User: The target is a bacterial 8-oxo-dGTP diphosphatase.

Target sequence: MNKIINVVAAVIIKNGKFLCTQRANTKYLAYKWEFPGGKVEPGEQLENALIREIKEELGCNISIKKYLLTTEHNYDFGTVKINAFLGQLIDNDPICLEHNMICWLDSSKLNDLDWAEADLPIVSYLQKTEKDLNERLILEA

Starting binder: MSESAASFARRLRRGSIDLESILRNPRSRPSRRQLRSLAAVMKAAGVDVDDPAYDEFKRLVRERLPGEDGEDFLRALEEELERLRQ

Predicted starting complex, target first:
Amino acid sequence: MNKIINVVAAVIIKNGKFLCTQRANTKYLAYKWEFPGGKVEPGEQLENALIREIKEELGCNISIKKYLLTTEHNYDFGTVKINAFLGQLIDNDPICLEHNMICWLDSSKLNDLDWAEADLPIVSYLQKTEKDLNERLILEA
Amino acid sequence: MSESAASFARRLRRGSIDLESILRNPRSRPSRRQLRSLAAVMKAAGVDVDDPAYDEFKRLVRERLPGEDGEDFLRALEEELERLRQ
């Protein structure tokens, strides 16, 4: 009945701030805020899908550091499942290639954005676990 | 400031932000959540009410939402910007 849409998303942290991206004038969820990523293609491994999407959308490369959580939300157009991973920039800073806007925000300001419903549990998760995530990035540097 | 914030400021100065894209429907009032989001991005970009980029943004809003609708939009946005000064 409802179509399942498998999505990967990257939580990218730099200087204690989270990368947030705003969808463009898309068919669904236009102008909602989300963590960057995209649909997983048939036969594609999740981490490979995420690296591919980040390069396409933001022009940068990330290393995948940790699986964080999977969210699920039922929209009229289908059920979106987001597999969220902690990502670390390998090279250049993100460039806004496909989104309407991107920005870096402190965890305390994440709730100021108009998030897509499927992304809200990721925001909550990050606000509860930010200290551990920052420590992980430092230790693996 | 972050690269995304600098990009946003450049967009405002060049008048390239599509107001309809921000509002999703040019005939409806933007939600407070949409205004709060826009204000948050503007603050992260270092754009405030006395910035030339904001002057250009106001001009675009007034062009697309003439009269009281545009002024109501700007007033509400400026309220959110002030709320975020802290």

Reply: All structures and binding changes here are computational predictions, not measurements.

User: What does D18F+A44G do to the binder?

Reply: Predicted binding is reduced. In the parent, D18 on helix 1 has no stable partner, and A44 on helix 2 grazes target W104 and L105. The new design cannot be placed reliably on the target, and neither substitution can be singled out.

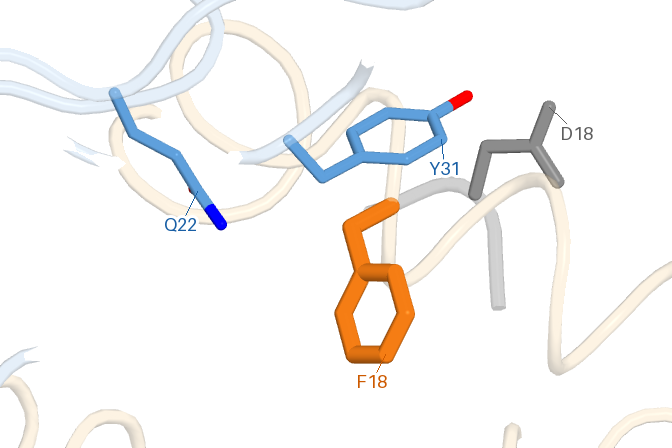
D18F overlaid on the parent's pose, with the old side chain gray, the new one orange and target Q22 and Y31 blue. Dashes in these pictures mark polar contacts in a single prediction; a bond that most other predictions lack is treated as absent in the text.

User: And R33H+R36F, on helix 2?

Reply: It underperforms in silico. Binder R33 forms a salt bridge with target D114, while R36 lies against target D112. Removing both positive charges probably suits this acidic patch poorly, though the new binding mode is uncertain.

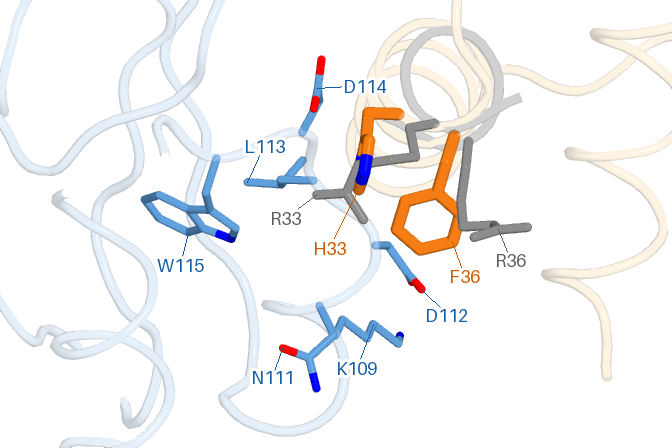
R33H+R36F on the parent's pose, near target D112 and D114.

User: What about S37Y+L84H?

Reply: Predicted affinity is lower. Binder S37, on helix 2, hydrogen-bonds to the target backbone at D112 and D114 and rests against L113; L84, on helix 4, only brushes D112. Tyrosine may be too bulky here, but no dependable pose emerges, and L84H could contribute.

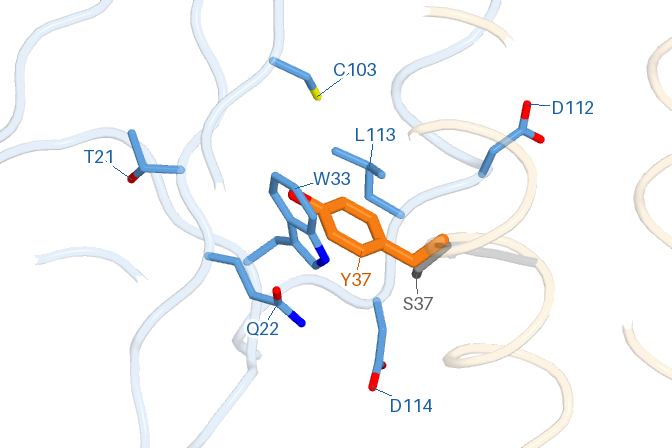
S37Y on the parent's pose, among target W33, D112, L113 and D114.

User: How does S2T+S4K fare?

Reply: It underperforms the parent in silico. Binder S2, in the opening loop, makes no lasting contact, and S4, on helix 1, skims target W104. The new placement is uncertain, and such sparse contacts do not explain the loss.

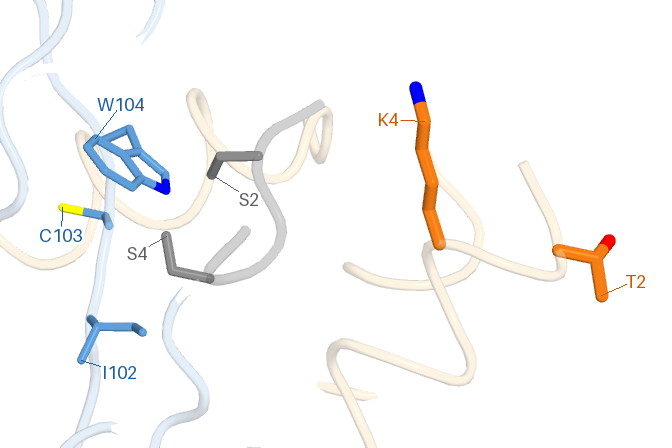
S2T+S4K on the parent's pose, near target I102, C103 and W104.

User: And K43Q?

Reply: Predicted binding is essentially unchanged. On helix 2, glutamine gains a hydrogen bond to target K109 where lysine has no regular partner. That bond apparently adds little, and the substitution is not kept.

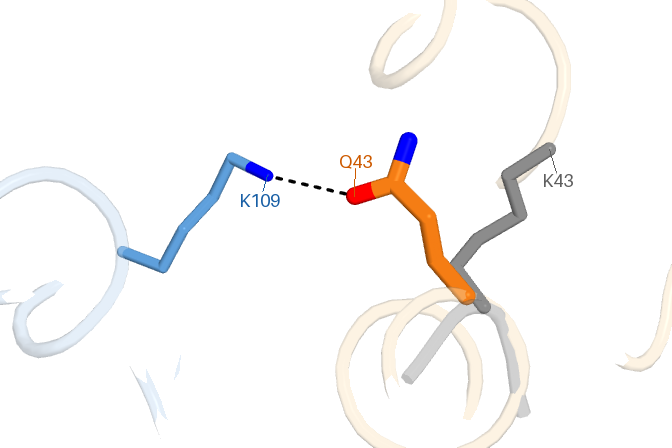
K43Q beside target K109.

User: What happens with E3L+S4I?

Reply: Predicted affinity drops. Two polar residues early in helix 1 become hydrophobic, and the pose becomes unreliable. Their only original contact is S4's light touch on target W104, so the cause is unclear.

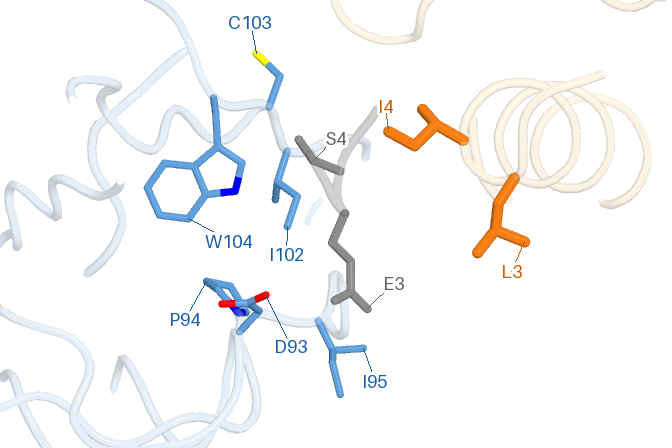
E3L+S4I on the parent's pose, near target I95 and W104.

User: What about R33F alone?

Reply: This design underperforms in silico, with no clear binding mode. Phenylalanine cannot reproduce arginine's salt bridge to target D114. Together with the design containing R33H, this suggests that positive charge matters here.

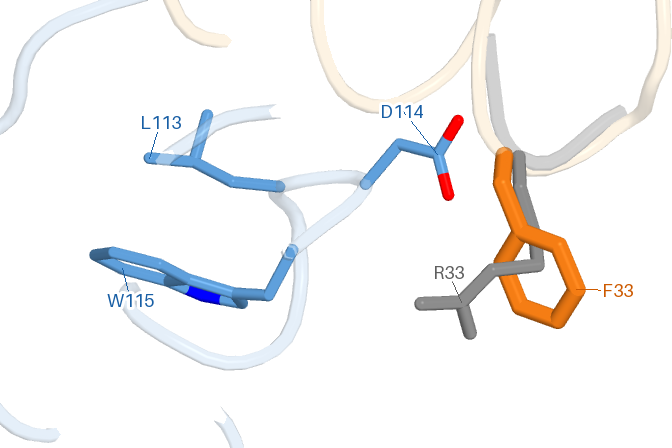
R33F on the parent's pose, beside target L113, D114 and W115.

User: And E3S?

Reply: Predicted binding is reduced, and the placement is uncertain. Binder E3 has no persistent target contact to lose. Glutamate near a helix's start can stabilize it, which might account for both E3S and the design containing E3L.

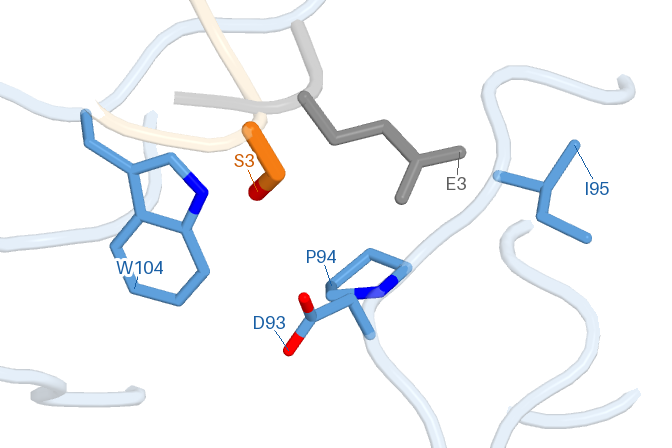
E3S near target D93, P94, I95 and W104.

User: What does S37D do?

Reply: It lowers predicted affinity and leaves the pose unresolved. Aspartate would put a negative charge where serine bonds to the backbone of the target's acidic D112 and D114. Considering S37Y too, this site seems to prefer something small and neutral.

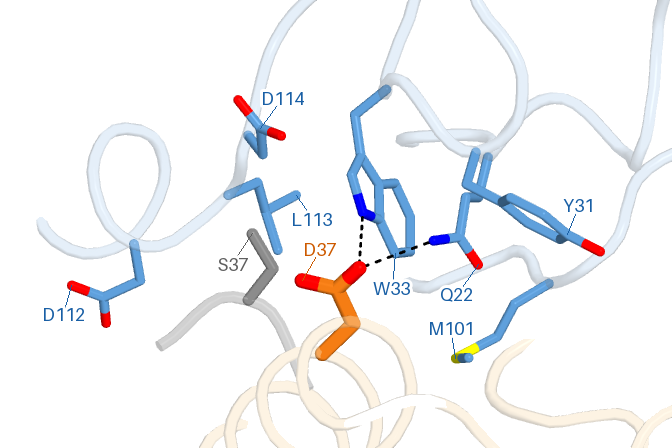
S37D among target W33, D112, L113 and D114.

User: And R11E+S37D?

Reply: The pair underperforms in silico, again without a trustworthy pose. It also reverses the charge of helix 1's R11, which hydrogen-bonds to the backbone of target N100. Since S37D is unfavorable alone, the effect of R11E is unknown.

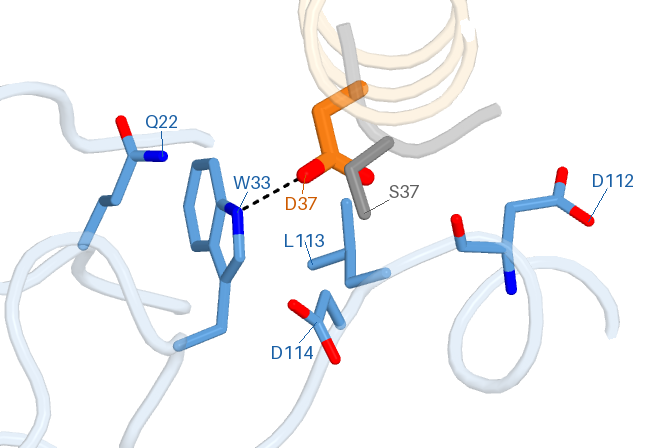
S37D near target Q22, W33, D112 and D114.

User: How about R11Q+I17E, on helix 1?

Reply: Predicted binding is improved, and this design becomes the parent. Q11 trades arginine's bond to the target's N100 backbone for one to the I102 backbone, and settles against M101. The shorter, neutral side chain may fit this strand better. Neither I17 nor E17 holds a consistent target contact at this stage, but the credit cannot be divided.

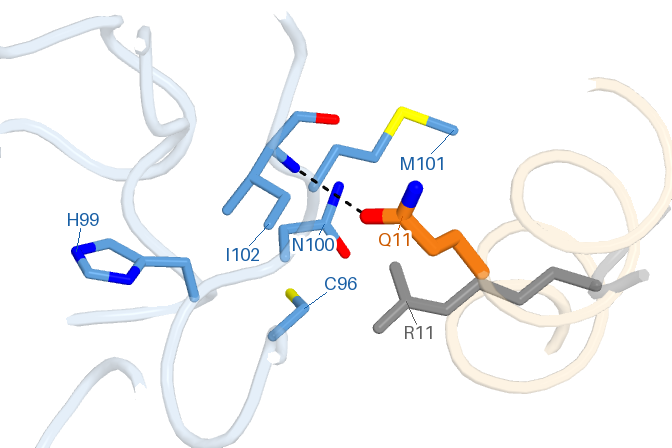
R11Q beside target N100, M101 and I102.

User: What does D18F do on this parent?

Reply: It outperforms the parent in silico and is carried forward. Here binder D18 hydrogen-bonds to target Y31, whereas F18 lies against that tyrosine, plausibly a more favorable pairing of aromatic rings. The earlier loss with D18F+A44G could reflect either A44G or the different parent.

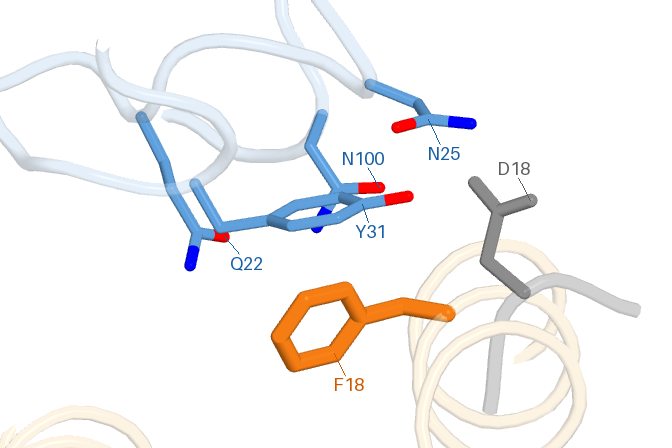
D18F near target Q22, N25 and Y31.

User: And A44G+V47I?

Reply: Predicted affinity is lower. Binder position 44 shifts its faint contacts from target W104 and L105 to K17 and L105, while loop position 47 stays unengaged. A close approach of like charges, binder K43 and target K109, disappears, yet the design still loses. Glycine, present in both unfavorable designs at position 44, may loosen helix 2, but it is not tested alone.

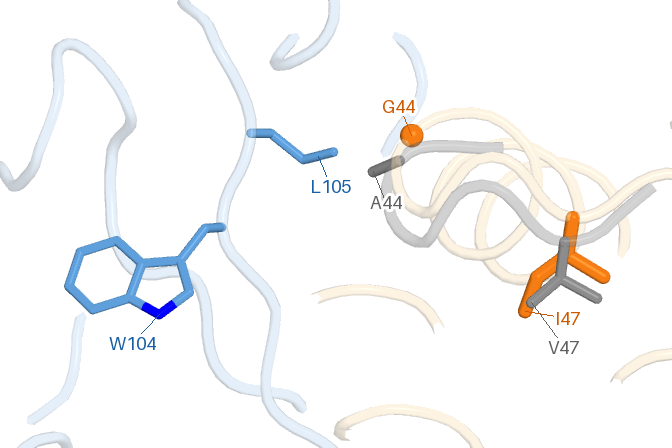
A44G+V47I near target W104 and L105.

User: What about A40E+L84Y?

Reply: Predicted binding is sharply reduced, and no reliable complex emerges. Binder A40, on helix 2, sits against target D112, which L84 only brushes. Glutamate probably brings both crowding and charge repulsion, although the bulky tyrosine may share the blame.

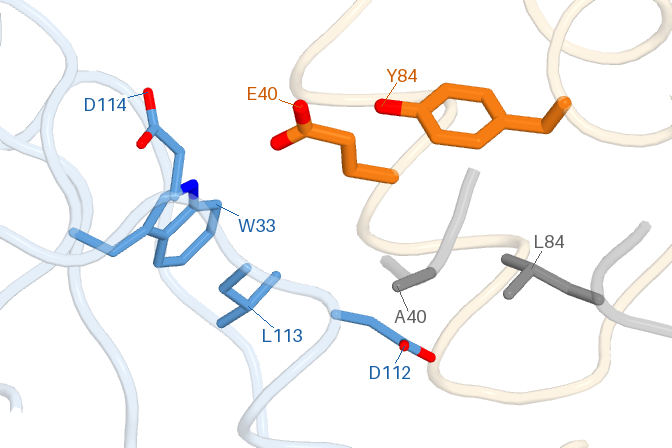
A40E+L84Y near target W33, D112, L113 and D114.

User: How does S4P fare?

Reply: Predicted affinity stays about level, so the parent is retained. Neither serine nor proline engages the target consistently in this background, and proline is often tolerated in a helix's first turn.

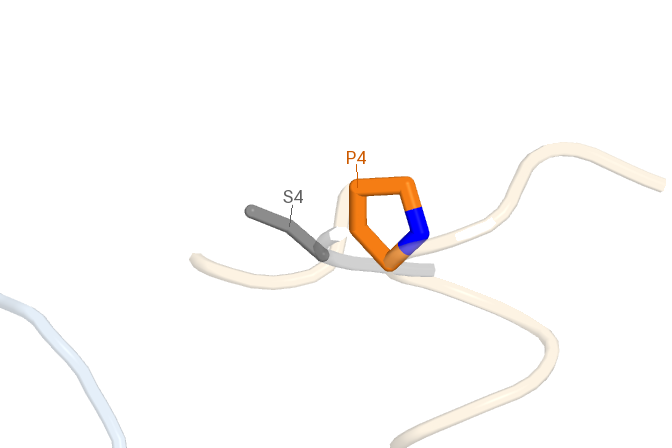
S4P, with no target residue close enough to draw.

User: And F57I+L60I, on helix 3?

Reply: This design outperforms its parent by a wide margin in silico and is kept. Neither position has a stable target contact before or after, but contacts appear elsewhere. Binder L12 meets target M101, binder R14 hydrogen-bonds to the target's N100 backbone, and binder F18 reaches target Q22. Binder K43 also no longer crowds target K109. The isoleucines may repack the binder and reposition its binding helices, though their separate roles are unknown.

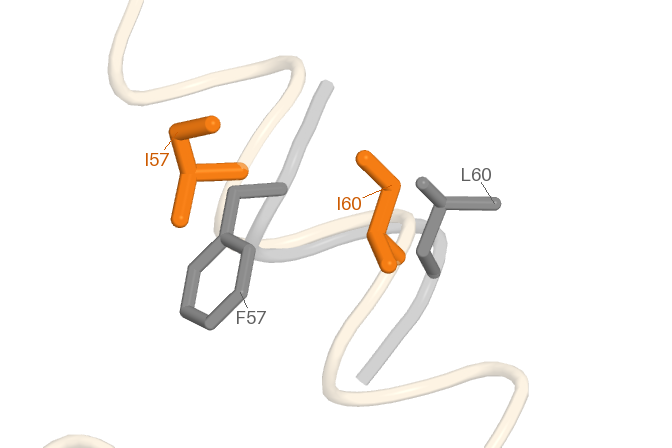
F57I+L60I, with no target residue near enough to show.

User: Which design comes out best, and what does this target want?

Reply: The best carries R11Q+I17E+D18F+F57I+L60I, with far higher predicted affinity than the starting binder.

Its sequence: MSESAASFARQLRRGSEFLESILRNPRSRPSRRQLRSLAAVMKAAGVDVDDPAYDEIKRIVRERLPGEDGEDFLRALEEELERLRQ

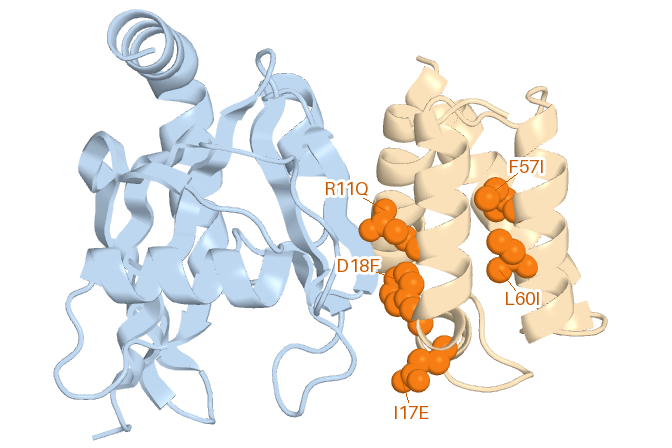
The final complex, with the target pale blue, the binder pale orange and side chains that differ from the start as orange spheres.

The predictions favor an interface carried by binder helices 1 and 2. Hydrophobic F8, L12 and L38 gather around target M101, joined by Q11. Polar side chains hold the nearby target backbone, Q11 at I102 and R14 at H99 and N100. An aromatic residue suits position 18, against target Y31 and Q22. Binder S21 also touches Y31, and in the final model E17 hydrogen-bonds to target N25 and Y31.

On helix 2, the predictions favor small, uncharged S37 and A40 facing the target's D112 to D114 stretch, with hydrophobic V41 against target W33 and C103. Arginine is the preferred residue among those tried at 33, although in the final model it touches target D114 without the original salt bridge and lies near the like-charged target K32.

They disfavor acidic or bulky residues at 37, probably glutamate at 40, replacing E3 with serine, and possibly glycine at 44. They also reward looking beyond the interface, since the paired isoleucines at 57 and 60 bring the largest predicted gain without any lasting target contact of their own.